# Editing a minibinder against 2-amino-3-carboxymuconate-6-semialdehyde decarboxylase

The target is 2-amino-3-carboxymuconate-6-semialdehyde decarboxylase from Rhabditida.

Target sequence: MFKSTSNYPKFDIHAHVLPKDIPDFEKQFGYGGFITLKTNDNYSDGSRDMIKNGQLFRTVQKNCFDTEARIKDMDNAKVNVQCISTVPVMFNYWAKPEDAEITSRFVNDDIYNQCQKYPDRLVPMGTLPLQNIELSIKVSWILINLL

Starting binder: NEKELRKFHKKIYKKYKKFLKKAEEKGKSQDSIDGVHEAVNAYLIIAGLLIKRGILDDDDDDALKELFKAIARAFLEDDDEALDLFLDILDDDN

Predicted structure:
């Protein structure tokens, strides 16, 4: 069990993050629907564009993918600990199960690494490729043994 | 052990699939479905870890059910209809 050293009063168990760098899964798998992040120098605040199928899906602020920015926002809001998980658009339930295994393991590794930067403030929450029970068991076993 | 993890997942997977079917029939939004997915993910990981570390007994069905309900309430706090549907499924012993 992980215990924060800060004495802030709030615990947030439902917070979403994005990986800072998302592989080009469309190129890797040969079909679309996967999210990437694109830097746009016109944004002065460090925001980035989420691109899906070559089109702007949503612009996201720096704290969605930058761990230091997230910690700063947590301090300003007096949040002691966040359990962080990937954004729903990265669940990829529509994708082939074998490909969703790959993307879920990627986001789980990314979230674990973000939390290791601030182990007393961030708790990782994994995602499983629930469209396929055998692959979900496989990913769950890997994740439980990591933690 | 992995055999216990597999049995545990199969039980929860049945409940999750039942929710997806009923949610589709009722026309629930993707946000509602995503919320239940997150609750199921959190439960499988948290309960699995607690069982592995000997903190929770995998035969204590009442403790496991209450943990699942607590997680569901946390992840679905703003979606009463999805929460109620999921809690009804969790209470169903079939």
């Amino acid at each position: 069990m992980f215990k924060s050293t800060s004495n802030y009063p709030k615990f947030d168990i439902h917070a979403h993050v994005l990986p800072k760098d998302i592989p080009d899964f469309e190129k890797q798998f040969g079909y679309g629907g996967f999210i990437t992040l694109k830097t746009n120098d016109n944004y002065s605040d460090g925001s980035r564009d989420m691109i899906k199928n070559g089109q702007l899906f949503r612009t996201v602020q720096k704290n969605c993918f930058d761990t230091e920015a997230r910690i700063k926002d947590m301090d300003n809001a007096k949040v002691n600990v966040q359990c962080i998980s990937t954004v729903p658009v990265m669940f990829n339930y529509w994708a082939k199960p074998e490909d969703a295994e790959i993307t879920s393991r990627f986001v789980n590794d990314d979230i674990y690494n973000q939390c290791q930067k601030y182990p007393d403030r961030l708790v990782p929450m994994g995602t499983l490729p629930l469209q396929n029970i055998e692959l979900s068991i496989k990913v769950s076993w890997i994740l439980i043994n990591l933690l | 052990n992995e055999k216990e993890l597999r049995k545990f997942h199969k039980k929860i997977y049945k409940k999750y699939k039942k929710f997806l079917k009923k949610a589709e029939e009722k026309g629930k939004s993707q946000d509602s479905i995503d919320g239940v997915h997150e609750a199921v993910n959190a439960y499988l990981i948290i309960a699995g870890l607690l069982i592995k570390r000997g903190i929770l007994d995998d035969d204590d069905d009442d403790a496991l059910k209450e943990l699942f309900k607590a997680i569901a309430r946390a992840f679905l706090e703003d979606d009463d209809e999805a929460l109620d549907l999921f809690l009804d499924i969790l209470d169903d012993d079939n």

All structures here are computer models, and all binding outcomes are predicted from them rather than measured.

## L49V

The template, meaning the best design so far, is initially the starting binder. Its Leu49, on helix 2, rests against the target's Leu147. What does L49V do?

Prediction: Binding is essentially unchanged, and the template stays. Val49 touches the target's Ile144 and Leu147, so a shorter hydrophobic side chain seems adequate.

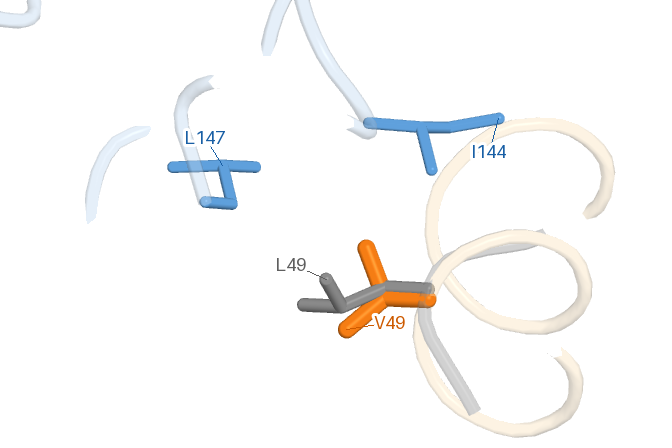
L49V beside the target's Ile144 and Leu147, with the old side chain gray, the new one orange and target residues blue. These views use one predicted model apiece and draw its polar contacts as dashes; the text follows the consensus of the predictions, so the two can differ.

## E2Q and Y16F

On binder helix 1, Glu2 lies against the target's Trp141 and Tyr16 against its Leu130. How does a mutant with E2Q and Y16F fare?

Prediction: It draws level with the template, which is kept. Both new residues retain those partners, suggesting that neither the charge nor the hydroxyl is essential. Elsewhere, binder Gln30 and Asp34 gain hydrogen bonds to the target's Tyr93.

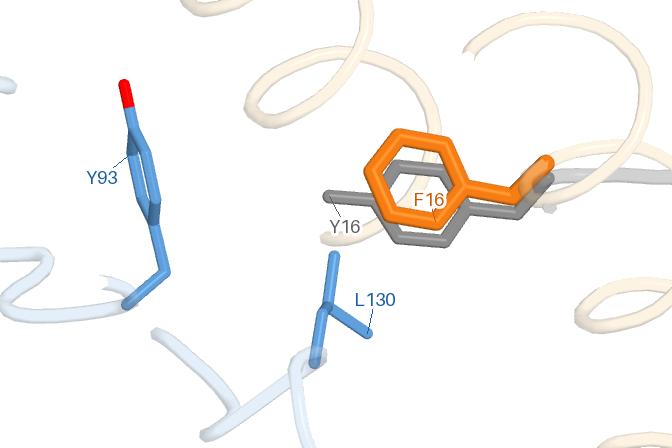
Y16F with the target's Tyr93 and Leu130.

## H37F

His37, on binder helix 2, packs against the target's Tyr93 and Leu130. What follows from H37F?

Prediction: The edit is predicted to improve binding, and this mutant becomes the template. Phe37 keeps both partners and adds the target's Phe91. A nonpolar ring probably suits this aromatic, greasy patch better than histidine does. Binder Gln30 and Asp34 again bond to Tyr93, but those bonds accompanied no gain in the previous mutant.

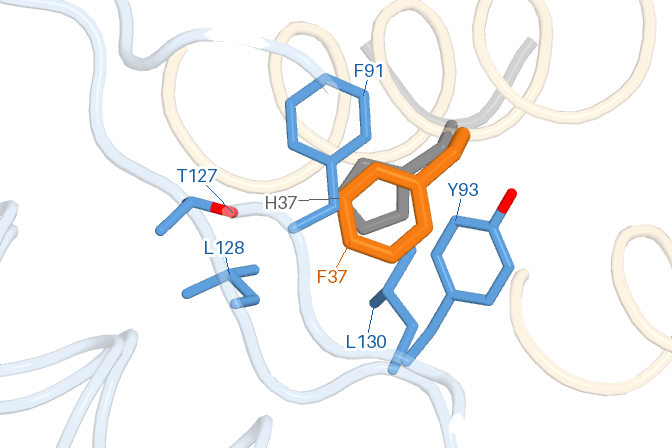
H37F among the target's Phe91, Tyr93, Thr127, Leu128 and Leu130.

## I45W

Ile45, on binder helix 2, sits against the target's Met125, Gly126, Leu128 and Leu143. What happens with I45W?

Prediction: The mutant comes out behind in the prediction and is dropped. Trp45 keeps Met125 and Leu143 and reaches the target's Leu147, but gives up Gly126 and Leu128. Binder Lys52 and Arg53 also lose hydrogen bonds to the target's Asn145 and Leu147 backbone, respectively. The large ring may not nestle where isoleucine does.

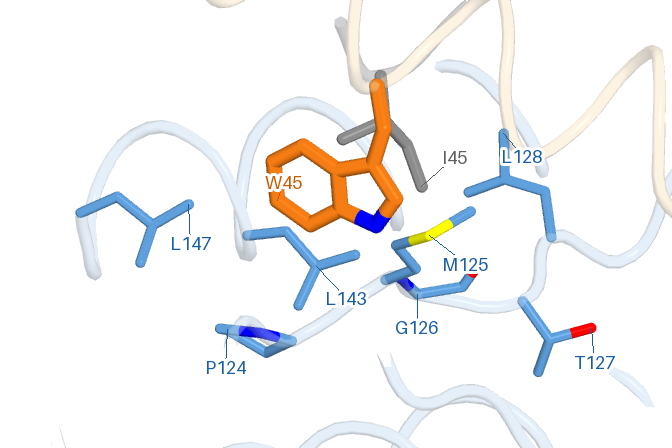
I45W with target residues including Met125, Gly126, Leu128, Leu143 and Leu147.

## E38L and N41H

Binder Glu38 hydrogen-bonds to the target's His14 and His16 and touches its Phe91. A turn along helix 2, Asn41 contacts the target's Thr127 and Leu128, bonding to the latter's backbone. What do E38L and N41H do together?

Prediction: They are predicted to impair binding severely, so the template stands. The binder shifts position. Leu38 leaves the histidines for the target's Leu130, while His41 bonds to the target's Met125 backbone and Ser140. Binder Arg6 loses its salt bridge to the target's Glu134.

Leucine cannot replace the carboxylate's hydrogen bonds, and the bulkier histidine may displace the helix. Either edit, or both, could be responsible.

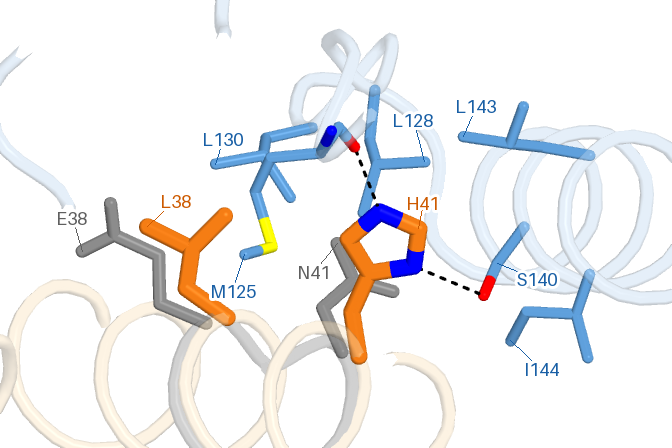
E38L and N41H near the target's Met125, Leu128, Leu130 and Ser140, with the old binder laid onto the new pose.

## R6Y and L44Q

Arg6, on binder helix 1, forms a salt bridge with the target's Glu134 and leans on its Ile137. Leu44, on helix 2, meets the target's Leu128. What is the effect of R6Y with L44Q?

Prediction: The predicted effect is negative, and neither edit is kept. Tyr6 still touches Ile137 but offers Glu134 a hydrogen bond without a complementary charge. Gln44 stays against Leu128, while binder Ile45 loses contact with it. Both the missing salt bridge and a polar amide beside leucine are plausible costs.

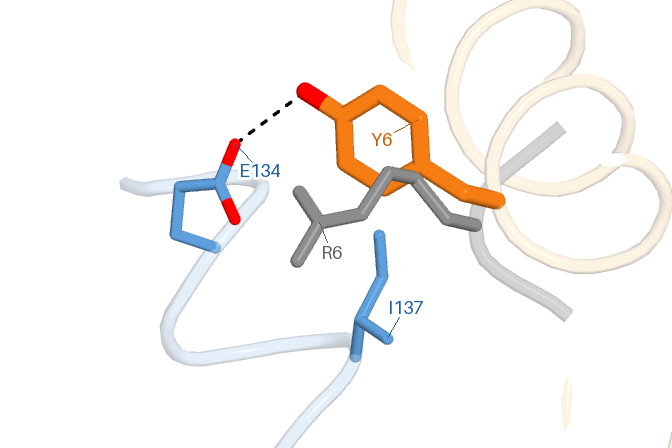
R6Y facing the target's Glu134 and Ile137.

## K10F and N41T

Lys10, on binder helix 1, touches the target's Ile133. Binder Asn41 still contacts the target's Thr127 and Leu128, with a hydrogen bond to the Leu128 backbone. How do K10F and N41T compare?

Prediction: The mutant comes out ahead in the prediction, and both edits enter the template. Phe10 covers the target's Ile133 and Ile137. Thr41 keeps its packing partners without the backbone bond, and binder Glu38 gains a hydrogen bond to the target's Ser85. Better hydrophobic coverage, a compact residue at 41, or both may explain the gain.

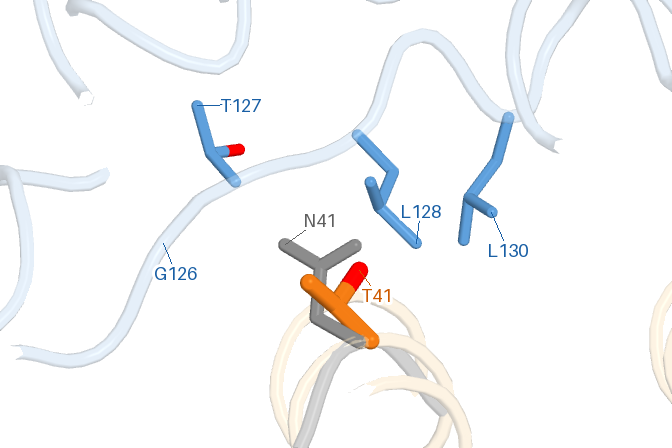
N41T alongside the target's Gly126, Thr127, Leu128 and Leu130.

## F75V

Phe75, on binder helix 3, lies against the target's His14. What comes of F75V?

Prediction: The predicted effect is neutral, leaving the template as it is. Val75 hydrogen-bonds to His14 through its own backbone, which may offset the lost ring packing.

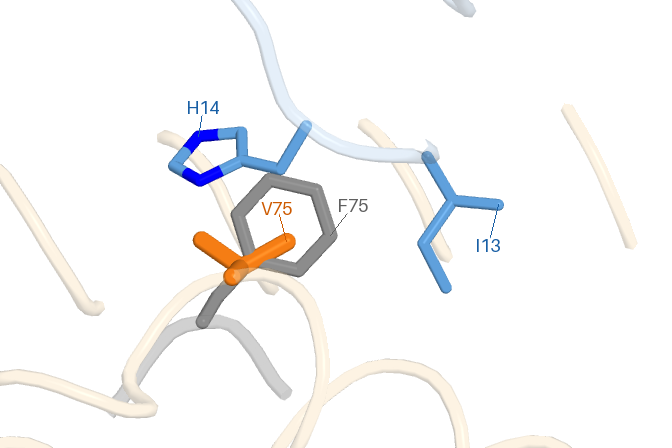
F75V near the target's Ile13 and His14.

## F10K and Q30E

Binder Phe10 spans the target's Ile133 and Ile137, and Gln30, on helix 2, hydrogen-bonds to the target's Tyr93. What do F10K and Q30E bring?

Prediction: They are predicted to diminish binding and are discarded. Lys10 only grazes the target's Ile133 and Glu134, and Glu30 makes no lasting contact. This fits a preference for phenylalanine at 10, though the lost Tyr93 bond could also contribute.

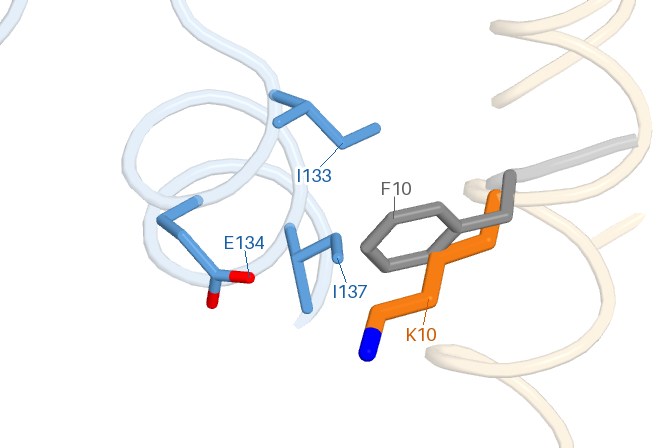
F10K with the target's Ile133, Glu134 and Ile137.

## I46V

Ile46, on binder helix 2, contacts the target's Met125. Does I46V change anything?

Prediction: The mutant roughly ties, and the template keeps isoleucine. Val46 still reaches Met125, so the extra carbon appears dispensable.

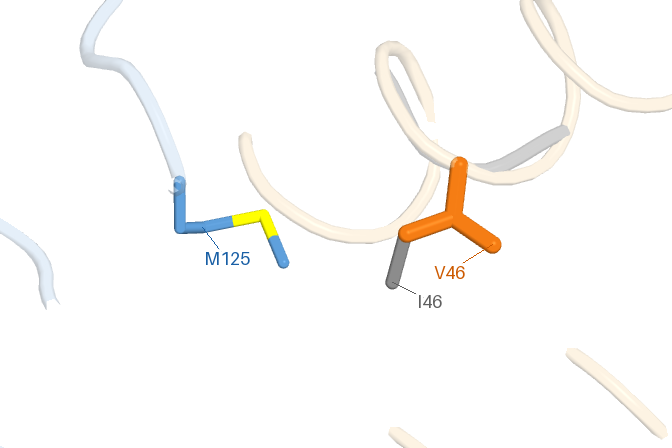
I46V next to the target's Met125.

## D34N

Asp34, on binder helix 2, rests on the target's Pro88 and Phe91 and hydrogen-bonds to its Tyr93. How does D34N perform?

Prediction: Binding stays about the same, as does the template. Asn34 makes the same contacts, suggesting that shape and hydrogen bonding count for more here than charge.

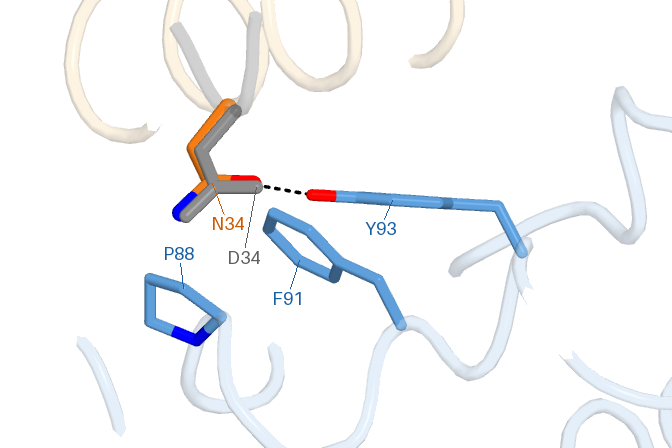
D34N among the target's Pro88, Phe91 and Tyr93.

## A74I and F75Y

On binder helix 3, Ala74 touches the target's Ile13 and Phe75 its His14. What results from A74I with F75Y?

Prediction: The pair is predicted to boost binding and is carried into the template. Both residues keep their partners, and binder Ala42 regains contact with the target's Met125. Isoleucine may offer Ile13 more hydrophobic surface, while tyrosine preserves a ring against His14. The contacts alone do not show which edit matters.

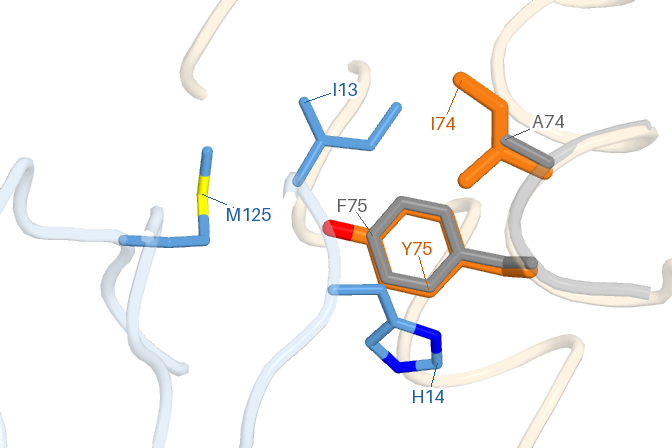
A74I and F75Y with the target's Ile13, His14 and Met125.

## I33V

Ile33, on binder helix 2, leans against the target's Tyr93. What does I33V do?

Prediction: There is no clear change, so the template is retained. Val33 also meets Tyr93, and either branched side chain seems to serve.

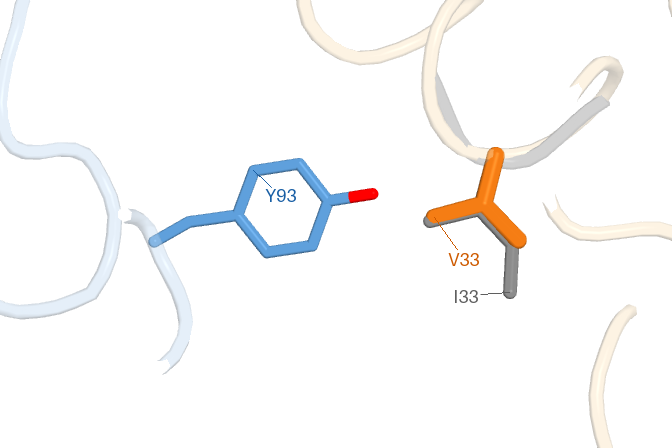
I33V beside the target's Tyr93.

## D59G

Asp59 sits in a binder loop and has no persistent contact with the target. What is the effect of D59G?

Prediction: The mutant finishes level and is not adopted. Gly59 makes no steady contact either, which probably explains the indifference.

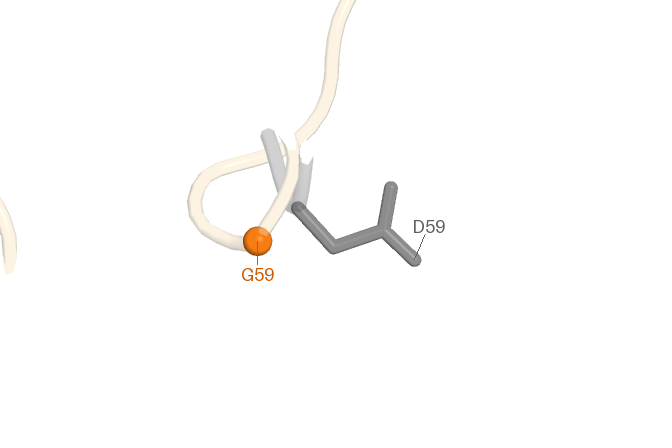
D59G, with no target residue close enough to draw.

## H9F

His9, on binder helix 1, packs against the target's Ile137 and hydrogen-bonds to its Ser140. How does H9F fare?

Prediction: It makes little difference, and the template keeps histidine. Phe9 touches both residues but cannot form the hydrogen bond, so nonpolar packing may simply compensate for that loss.

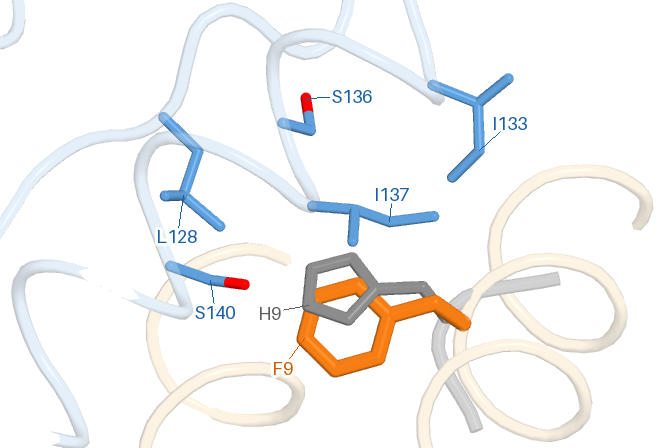
H9F with the target's Leu128, Ile133, Ser136, Ile137 and Ser140.

## The resulting design

The best design overall carries K10F, H37F, N41T, A74I and F75Y. It comes out far ahead of the starting binder in the prediction, and its interface is modelled with confidence.

Final binder: NEKELRKFHFKIYKKYKKFLKKAEEKGKSQDSIDGVFEAVTAYLIIAGLLIKRGILDDDDDDALKELFKAIARIYLEDDDEALDLFLDILDDDN

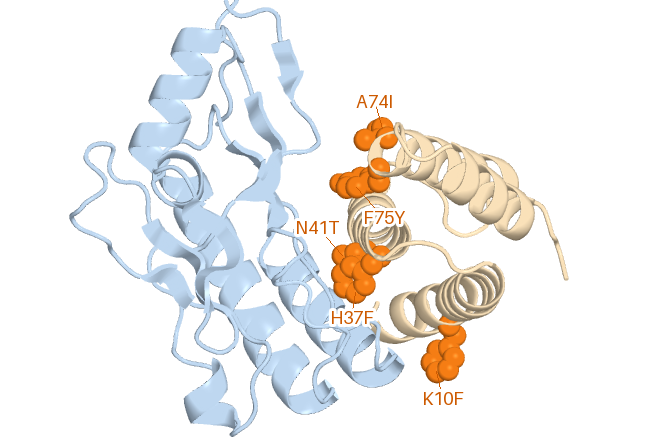
The whole final complex, with the target pale blue, the binder pale orange and side chains that differ from the start as orange spheres.

## What this target wants from a binder

The predictions favor hydrophobic side chains sized to their sites. On binder helix 2, the best-isolated gain is Phe37 against the target's Phe91, Tyr93 and Leu130. Compact Thr41 and aliphatic Leu44 and Ile45 cover the target's stretch from Met125 to Leu128. On helix 1, Phe10 covers the target's Ile133 and Ile137, and on helix 3, Ile74 and Tyr75 meet its Ile13 and His14.

The favored designs also retain polar partners: binder Glu38 for the target's His14 and His16, Arg6 for its Glu134, and Gln30 for its Tyr93. Apart from positions 37 and 45, these preferences rest on paired edits and are less certain.

The models tolerate valine at binder positions 33, 46, 49 or 75, asparagine at 34, phenylalanine at 9 and glycine at 59, without a clear gain. They argue against tryptophan at 45, R6Y with L44Q, F10K with Q30E and, most strongly, E38L with N41H.